The target is the single-stranded DNA-binding protein WHY3 from Arabidopsis thaliana chloroplasts: QNAEVSSPRFYVGHSIYKGKAALTIEPRAPEFVALESGAFKLTKEGFLLLQFAPAAGVRQYDWSRKQVFSLSVTEIGNLVSLGPRESCEFFHDPFKGKGSDEGKVRKVLKVEPLPDGSGRFFNLSVQNKLLNVDESVYIPITKAEFAVLISAFNFVLPHLIGWSAFANSIKPEDSNRLNNASPKYGGDYEWSR

The starting binder is a nanobody (VHH) of 121 residues: QWQLVESGGGLVQAGGSLRLSCTASGFTISKHLMGWYRQTAGNEREWVALILINGETFYADSVKGRFTISRDNAKNTVYLQMNSLKPEDTAVYYCTARPPTTGRTEVEDYWGQGTPVTVSS

Here is the predicted structure of the unmutated complex.
């Protein structure tokens, strides 16, 4: 697409395929706004998009019937901090605070351990009164598969809160070219060198 | 106060069939994740079958196609139909139940006392 801004996009994700369903997890970038000072301010944190597709046959999945759930930074934090016998659930109303459609779509993502500790179920339940949908998708995730997800979630969290932009701006500088005898710090610092 | 009582175990020849039953008291199984586990001598318990609240079933690879889990909510009972039994199916079979949970919580599973199954060669 040579006529556009020439800015590449990267679509990355991780997929887990099981006999009855597949799960794809994709990161979505944070959003920024430019300030008059020339700095950038984070306006929207990134998130993880979970997509559940029911099986349509042997190693085939019906992505036209997928159900989706967006995990916020705080929800990811709850997942990565789960103990081995803990379950958690997250409730979403995509129309909360949006007039007459509030309460008409209800999504619940539940993550709970298997009784023997061999893995976890991920379950997305969707009730959508606007489309007359009442579906639930379960996918069993092995202990090893869950470990992969937790590692990826821990890696991506700083990027979803925009800290990769800060990290990319850090450049080494020789602090000794400044006068070492004077305070270098304004009122925001809580320590001195 | 809850209880899970397994029955239907016993001695059977290879190639034979057994049907295990697990009757619950003190709670209704329709709101619980129900399952079957087994334990052979000297080993840890291993998963056999699970039945979810919505009726979906999951099986260990070693029993898939031979065993069927089902439930009868009116009798508050879960079954394990075991067909084409092999000597390696010899174990003590345990029924399990998990109460429904909300929010973030530590889960506790209920376990029965077990029913022995012996498959002779």
């Amino acid at each position: 697409q040579n006529a556009e801004v020439s800015s590449p996009r990267f679509y990355v994700g991780h997929s887990i395929y099981k006999g009855k369903a597949a799960l794809t997890i994709e990161p979505r970038a944070p959003e920024f706004v430019a300030l008059e000072s020339g700095a950038f301010k984070l306006t929207k944190e990134g998130f993880l998009l979970l997509q559940f597709a029911p099986a349509a046959g042997v190693r085939q999945y019906d992505w036209s019937r997928k159900q989706v759930f967006s995990l916020s930074v705080t929800e990811i934090g709850n997942l990565v901090s789960l103990g081995p016998r803990e379950s958690c659930e997250f409730f979403h109303d995509p129309f909360k605070g949006k007039g007459s459609d509030e309460g008409k779509v209800r999504k619940v993502l539940k993550v709970e351990p298997l009784p023997d500790g061999s893995g976890r179920f991920f379950n997305l339940s969707v009730q959508n009164k606007l489309l007359n949908v009442d579906e639930s998708v379960y996918i069993p995730i092995t202990k090893a598969e869950f470990a992969v997800l937790i590692s990826a979630f821990n890696f991506v969290l700083p990027h979803l809160i925009g800290w990769s932009a800060f990290a990319n701006s850090i450049k080494p500088e020789d602090s000794n070219r400044l006068n070492n005898a004077s305070p270098k710090y304004g009122g925001d610092y809580e320590w001195s060198r | 106060q809850w209880q899970l009582v397994e029955s239907g175990g016993g001695l059977v020849q290879a190639g034979g069939s057994l049907r295990l039953s697990c009757t619950a008291s003190g709670f209704t199984i329709s709101k619980h994740l129900m399952g079957w586990y087994r334990q052979t001598a000297g080993n840890e318990r291993e998963w056999v079958a699970l039945i979810l609240i919505n009726g979906e079933t999951f099986y260990a690879d070693s029993v898939k196609g031979r065993f069927t889990i089902s439930r009868d909510n009116a009798k508050n009972t879960v079954y394990l139909q075991m067909n084409s039994l092999k000597p390696e199916d010899t174990a003590v079979y345990y029924c399990t139940a998990r109460p429904p949970t909300t929010g973030r919580t530590e889960v506790e599973d209920y376990w029965g006392q077990g029913t022995p199954v012996t498959v002779s060669s």

The site spans several target strands and the neighbouring loops. In the starting design, the nanobody's CDR2 loop lies against target Pro115, Phe121, Tyr138 and Pro140, with Lys20 alongside. CDR3 meets a more polar part of the target, pairing with the backbone of Arg85 and Ser87 and reaching Glu86, Lys110, Glu112 and the helical Asn78 and Ser81. Numbering is sequential along each chain and follows no antibody scheme. All structures and outcomes described here are computed predictions, and none has been measured.

## Step 1: Leu52Val, Thr102Arg and Glu106Ile

In CDR2, Leu52 rests against target Phe121 and Tyr138. In CDR3, Thr102 grazes target Glu89 and Glu106 lies along target Arg85. With all three substituted, the modelled interaction gets stronger, and this variant becomes the baseline.

Val52 keeps both aromatic partners, while Arg102 and Ile106 make only glancing contact. Binder Leu33 now reaches target Phe121, and binder Asn54 hydrogen-bonds to the backbone of target Ser136, though some contacts elsewhere lapse. The smaller valine may let its neighbours settle closer, but the three effects cannot be separated.

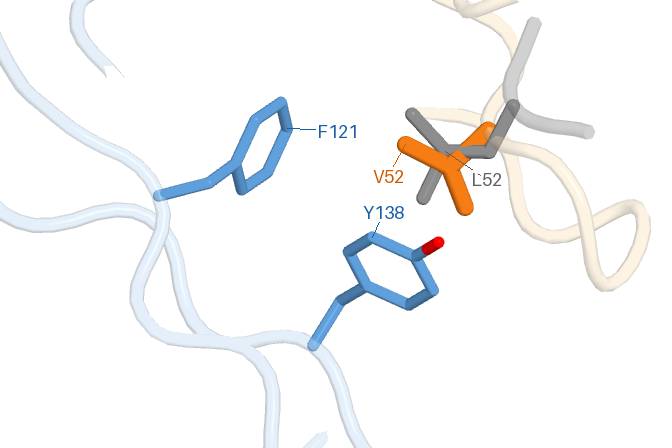
Leu52Val beside target Phe121 and Tyr138, with the old side chain in gray, the new one in orange and target residues in blue. Dashes in these pictures mark polar contacts in a single prediction; the text counts only contacts that most of the models share.

## Step 2: Ile53Met

Ile53 in CDR2 only brushes target Tyr138. Methionine leaves the modelled interaction about as strong as before and is not kept. It packs more fully on the ring, but binder Thr57 loses its backbone hydrogen bond to target Lys20, so gains and losses may cancel.

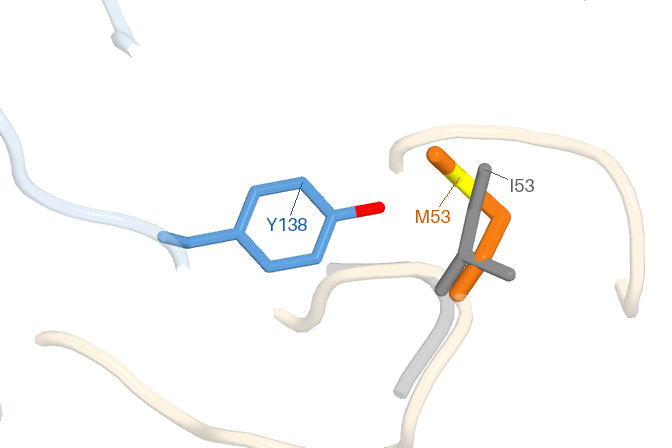
Ile53Met beside target Tyr138.

## Step 3: Asp109Leu

Asp109, late in CDR3, sits against target Pro115. The modelled interaction is essentially unchanged with leucine, and the baseline stands. Leu109 finds no lasting partner, while binder Trp47 comes to rest on target Pro115 and Asp116. The framework may be compensating on this target loop.

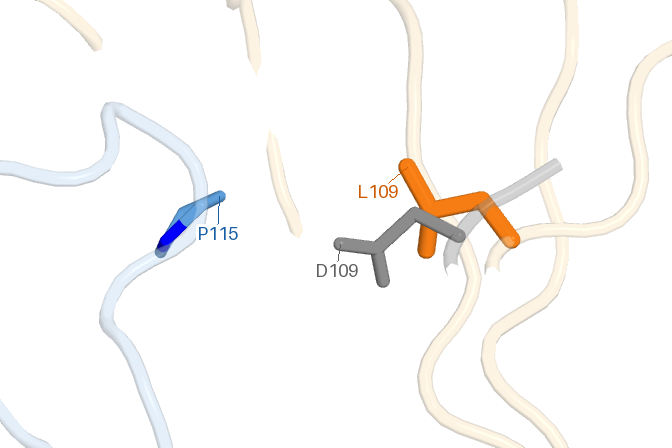
Asp109Leu near target Pro115.

## Step 4: Glu56Asp

Glu56 in CDR2 makes marginal contact with target Lys20 and Tyr138. Shortening it makes the modelled interaction slightly stronger, and Asp56 joins the baseline. The aspartate has no steady partner in this model, and the backbone of binder Thr57 releases target Lys20. The contacts do not explain the small gain.

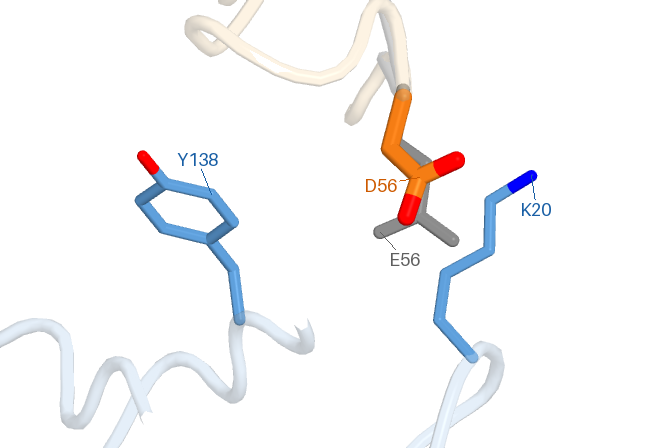
Glu56Asp with target Lys20 and Tyr138.

## Step 5: Thr57Glu, Thr105Arg and Val107Glu

Binder Thr57 skims target Lys20. In CDR3, Thr105 and Val107 pair backbone to backbone with target Ser87 and Arg85 respectively, and the valine also leans on target Ser87 and Pro113. Together the substitutions make little difference to the modelled interaction, and none is retained.

Both backbone pairings survive. Arg105 and Glu107 add hydrogen bonds to target Ser87 but approach like charges, target Lys110 and Glu112 respectively, which may offset the benefit. Glu57 stays peripheral.

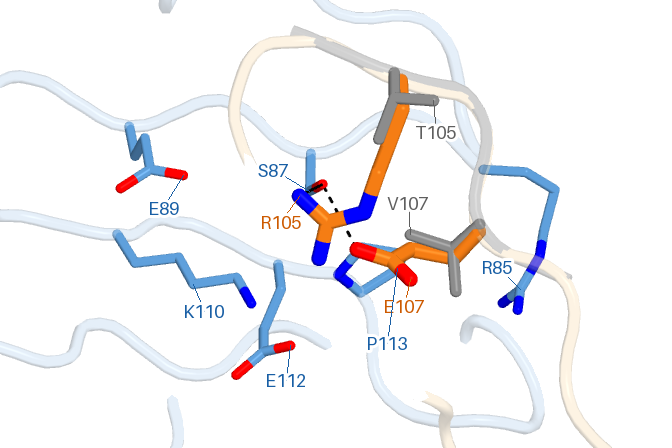
Val107Glu and Thr105Arg among target Arg85, Ser87, Lys110, Glu112 and Pro113.

## Step 6: Gly103Tyr

Gly103 in CDR3 hydrogen-bonds through its backbone to target Glu89. With tyrosine the modelled interaction gets weaker, so glycine stays. Tyr103 bonds to the backbone of that glutamate and binder Arg102 gains a salt bridge to it, but binder Asp109 leaves target Pro115. Accommodating the large ring may shift the loop unfavourably.

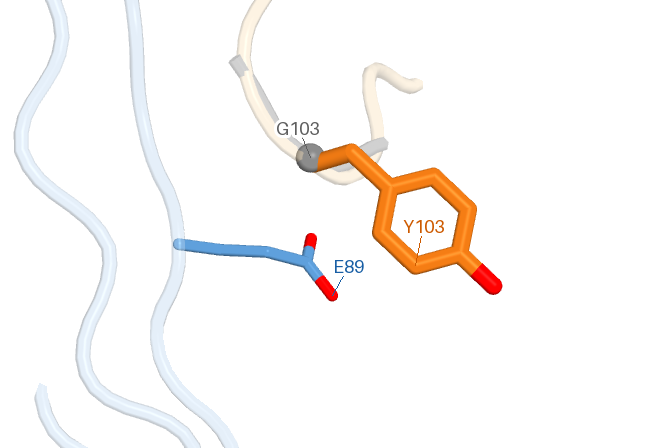
Gly103Tyr next to target Glu89.

## Step 7: Phe58Trp, Arg102Thr and Thr105Val

Phe58 in CDR2 nestles among target Lys20, Phe121, Tyr138 and Pro140. Binder Arg102 grazes target Glu89, and binder Thr105 pairs with the backbone of target Ser87. The combination weakens the modelled interaction and is set aside.

Trp58 gains target Lys18 but loses Tyr138, whereas Thr102 and Val105 preserve their predecessors' contacts. A poorer fit of the larger ring is plausible, although this step does not isolate it.

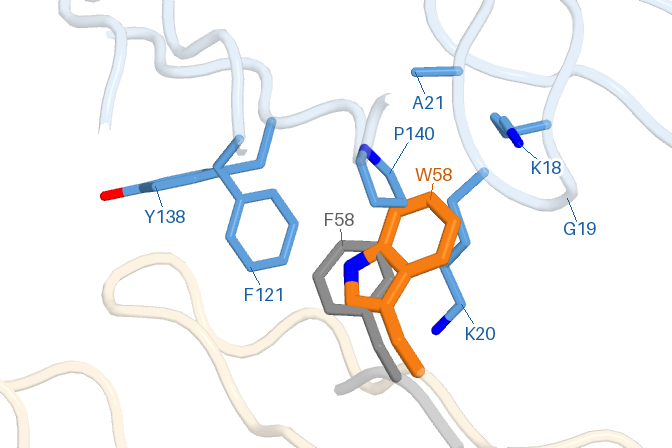
Phe58Trp among target Lys18, Lys20, Phe121, Tyr138 and Pro140.

## Step 8: Thr101Gln

Thr101 in CDR3 hydrogen-bonds to target Ser87 and Lys110, and holds the lysine through its backbone too. The modelled interaction stays level with glutamine, and the baseline keeps threonine. Gln101 gives up only the side-chain bond to the lysine, which suggests that this bond is dispensable.

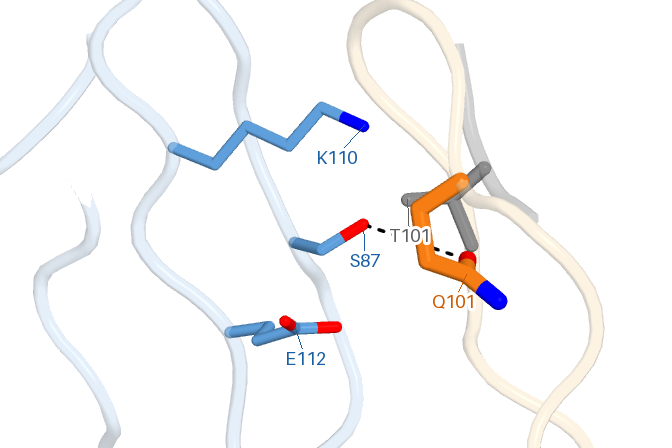
Thr101Gln with target Ser87, Lys110 and Glu112.

## Step 9: Thr101Tyr

The same threonine, bridging target Ser87 and Lys110, now becomes aromatic. A weaker modelled interaction results, and Thr101 remains. Tyr101 keeps the backbone bond and lies across target Ser87, Lys110 and Glu112, but its side chain makes no hydrogen bond to them. Bulk seems a poor exchange for polar pairing here.

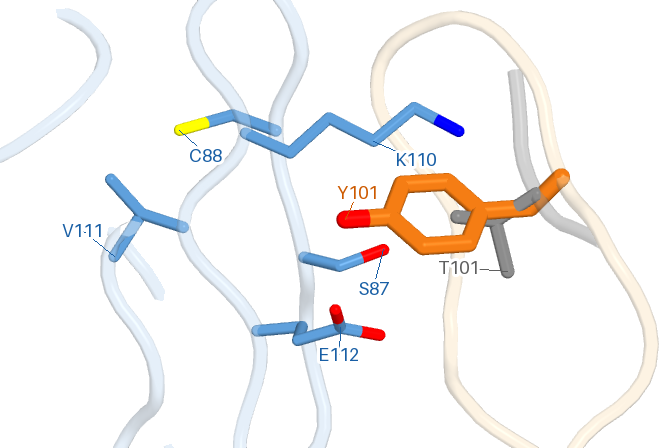
Thr101Tyr with target Ser87, Lys110 and Glu112.

## Step 10: Leu33Met

Leu33 in CDR1 contacts target Pro115 and Phe121. The modelled interaction gets slightly stronger with methionine, which is carried forward. Its partners are the same, so the contacts offer no clear cause, though a flexible, unbranched chain may fit the two rings a little better.

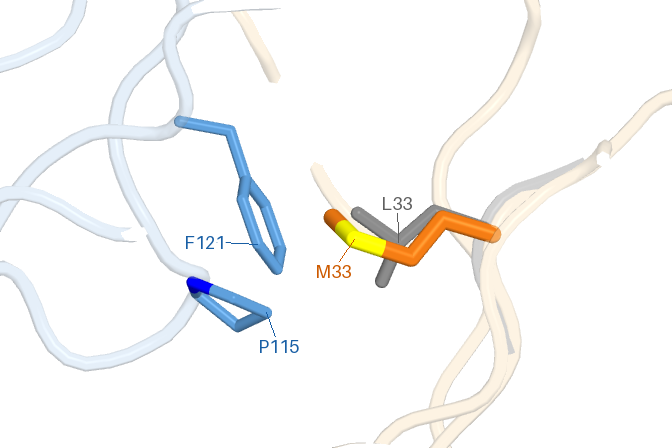
Leu33Met beside target Pro115 and Phe121.

## Step 11: Val52Tyr

Binder Val52 lies against target Phe121 and Tyr138. Tyrosine makes the modelled interaction far weaker, and valine is retained. Tyr52 still touches both rings and adds a hydrogen bond to target Glu112. Its neighbours suffer, however: binder Met33, Leu50 and Asn54 lose their contacts with target Phe121, Pro115 and Ser136 respectively. The larger side chain probably wedges this part of the interface apart.

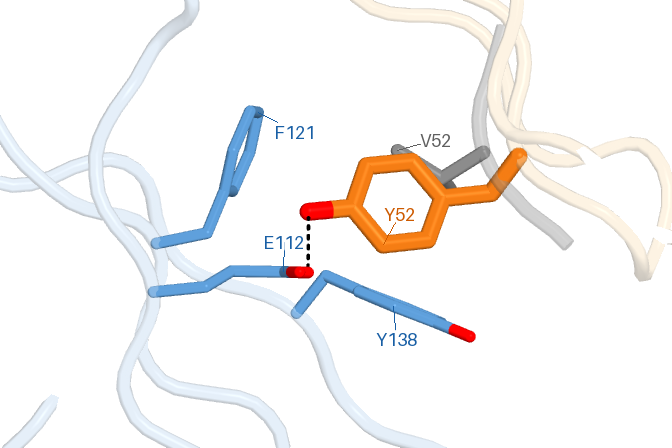
Val52Tyr with target Glu112, Phe121 and Tyr138.

## Step 12: Phe58Tyr, Pro100Arg and Thr105Val

Binder Phe58 touches target Lys20, Phe121, Tyr138 and Pro140. In CDR3, Pro100 has no stable partner and Thr105 pairs with the backbone of target Ser87. The modelled interaction weakens, leaving the baseline as it is.

Tyr58 no longer packs against target Lys20 or Tyr138, Arg100 just reaches target Lys110, and Val105 keeps the backbone pairing. Binder Gly103 also loses its bond to target Glu89. The added hydroxyl or the loss of proline's rigidity could contribute, but no single substitution can be blamed.

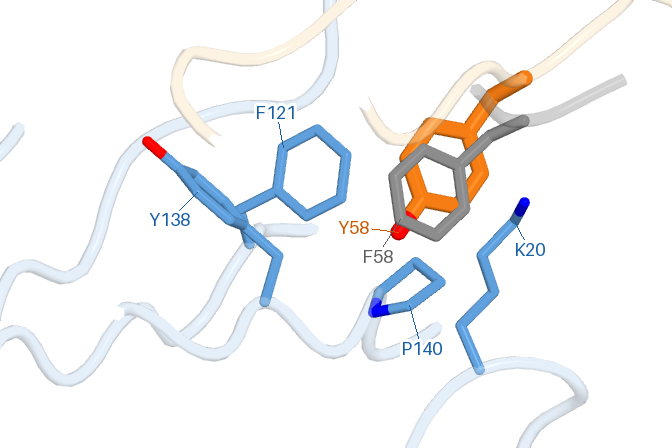
Phe58Tyr among target Lys20, Phe121, Tyr138 and Pro140.

## Step 13: Val52Pro

Proline replaces the binder valine facing target Phe121 and Tyr138. There is no appreciable change in the modelled interaction, and Val52 stays. Pro52 contacts both rings. Taken with the tyrosine result, this suggests that compact, nonpolar character matters more here than exact shape.

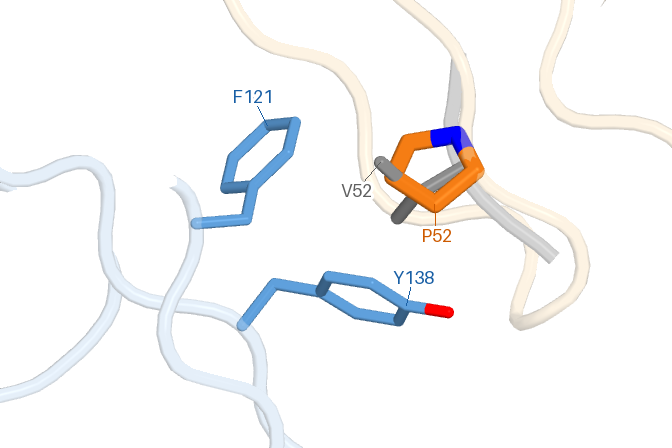
Val52Pro beside target Phe121 and Tyr138.

## Step 14: Gly103Asn

Binder Gly103, whose backbone bonds to target Glu89, acquires a modest polar side chain. The modelled interaction holds steady, and the substitution is not adopted. Asn103 preserves the bond, and binder Arg102 forms a salt bridge with the same glutamate. The position apparently does not require glycine.

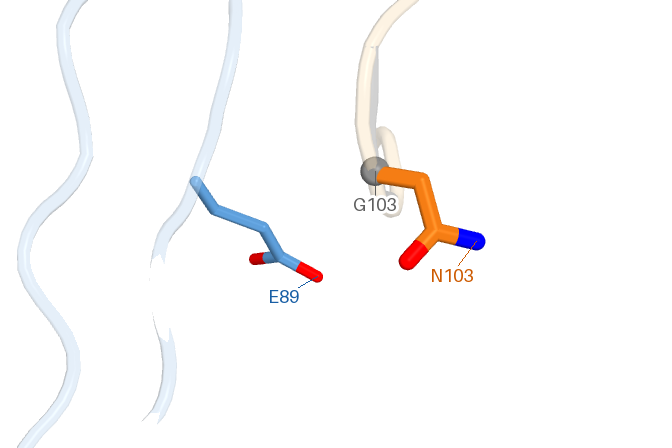
Gly103Asn next to target Glu89.

## Step 15: Asn54Met

Asn54 in CDR2 hydrogen-bonds to the backbone of target Ser136 and rests on target Tyr138. With methionine the modelled interaction becomes much weaker, so asparagine is kept.

Met54 loses both interactions and merely brushes the serine. Binder Asp56 and Phe58, which both touch target Lys20 in the current baseline, part from it. Methionine cannot donate the hydrogen bond that the amide supplies, and that bond probably helps position CDR2 on the target strand.

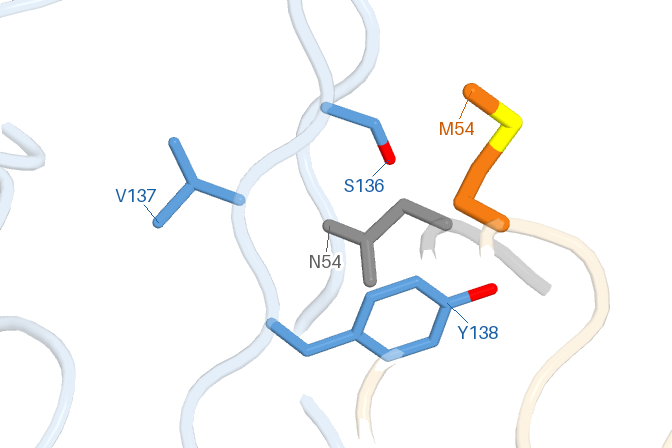
Asn54Met along target Ser136, Val137 and Tyr138.

## Step 16: Gly103Tyr with Met33

Tyrosine again replaces the binder glycine bonded to target Glu89, now in a baseline carrying Met33. The modelled interaction gets weaker, and Gly103 remains. Tyr103 bonds to target Asn78 and Glu89, but binder Thr101 loses its backbone bond to target Lys110, and binder Trp111 leaves target Pro115. As in step 6, the ring seems to disturb contacts beyond its own position.

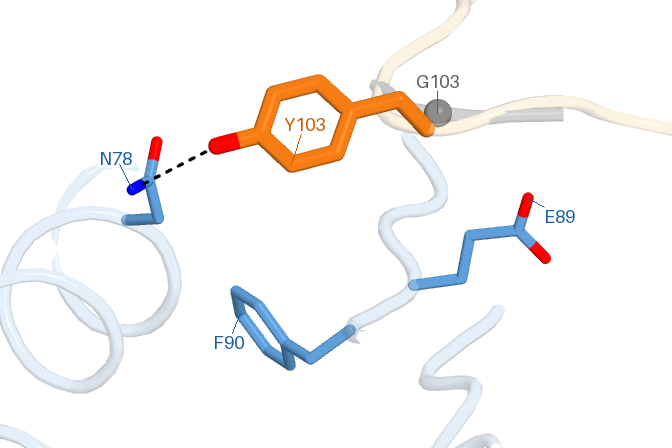
Gly103Tyr with target Asn78, Glu89 and Phe90.

## Step 17: Phe58Tyr

The only change is a hydroxyl on the binder ring that sits among target Lys20, Phe121, Tyr138 and Pro140. This suffices to weaken the modelled interaction, and phenylalanine stays. Tyr58 trades packing on target Tyr138 for a hydrogen bond to its backbone, while binder Met33 and Asp109 lose target Pro115. Satisfying the hydroxyl may cost the binder its close seating.

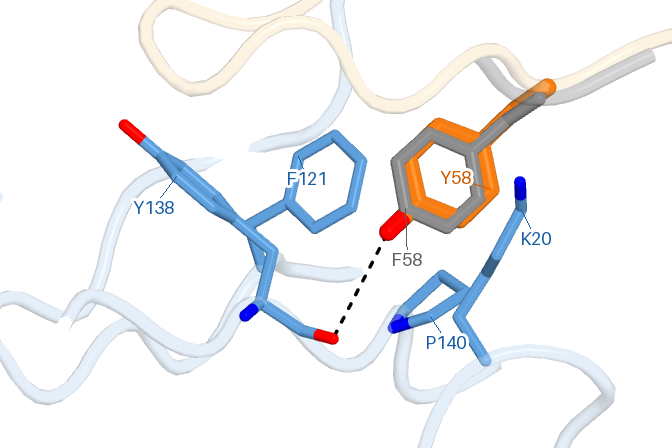
Phe58Tyr with target Lys20, Phe121, Tyr138 and Pro140.

## Step 18: Leu50Ile

Leu50 in CDR2 spans target Pro115 and Phe121. Its isomer gives a modelled interaction of similar strength and is not carried forward. Ile50 keeps only the phenylalanine contact, and binder Met33 also loses the proline. A new backbone hydrogen bond from binder Trp47 to target Asp116 may make up the difference.

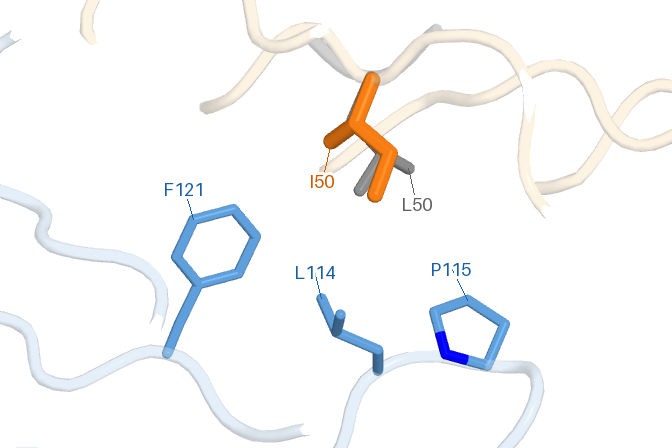
Leu50Ile near target Leu114, Pro115 and Phe121.

## Step 19: Met33Arg

Binder Met33 lies on target Pro115 and Phe121. The modelled interaction is slightly weaker with arginine, so methionine remains. Arg33 abandons both rings for a salt bridge with target Glu112 and a hydrogen bond to the backbone of target Pro113. Binder Arg98 loses its own bond to that backbone, suggesting that the two arginines compete for partners.

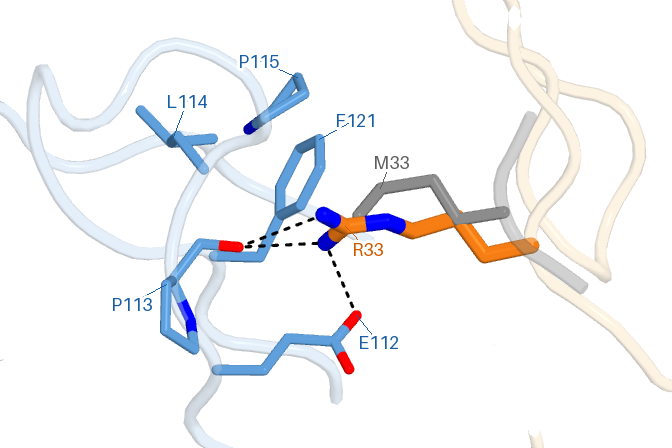
Met33Arg with target Glu112, Pro113, Pro115 and Phe121.

## The resulting design

The best design of the series is the baseline set in step 10, carrying Leu33Met, Leu52Val, Glu56Asp, Thr102Arg and Glu106Ile. Its modelled interaction is far stronger than that of the start, and its interface is predicted with confidence.

Its sequence is: QWQLVESGGGLVQAGGSLRLSCTASGFTISKHMMGWYRQTAGNEREWVALIVINGDTFYADSVKGRFTISRDNAKNTVYLQMNSLKPEDTAVYYCTARPPTRGRTIVEDYWGQGTPVTVSS

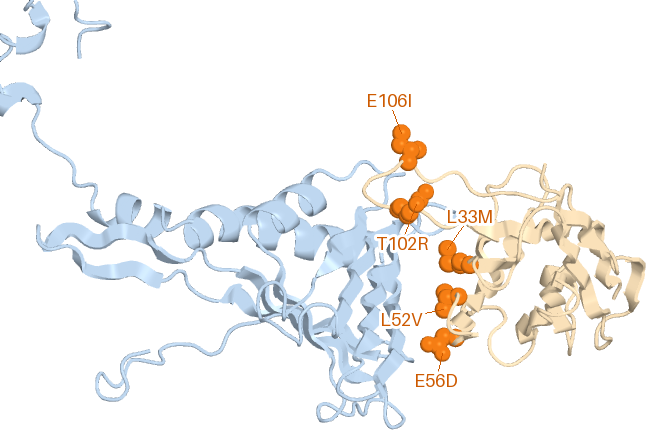
The whole final complex, with the target in pale blue, the binder in pale orange and the side chains that differ from the start as orange spheres.

## What the target asks of a binder

The predictions favor closely fitted nonpolar side chains over target Pro115, Phe121, Tyr138 and Pro140. On the binder, this means a compact valine or proline at 52, phenylalanine at 58, leucine or isoleucine at 50 and, by a small margin, methionine at 33. Beside them, they strongly favor Asn54 over methionine, probably for its bond to the backbone of target Ser136.

On the polar side, the favored CDR3 has threonine or glutamine at 101 and glycine or asparagine at 103. Binder positions 105 and 107 make backbone pairings that survive the substitutions tried. Binder Arg98 and Arg104 form salt bridges with target Glu112 and Glu86 respectively, and framework Tyr37 holds target Pro115 and Asp116, though no step tests these three.

The predictions disfavor tyrosine at binder positions 58, 101, 103 and above all 52. At each of these it makes some new contact while existing ones are lost. What they favor instead is a side chain that suits its own patch of the target and leaves its neighbours' contacts intact.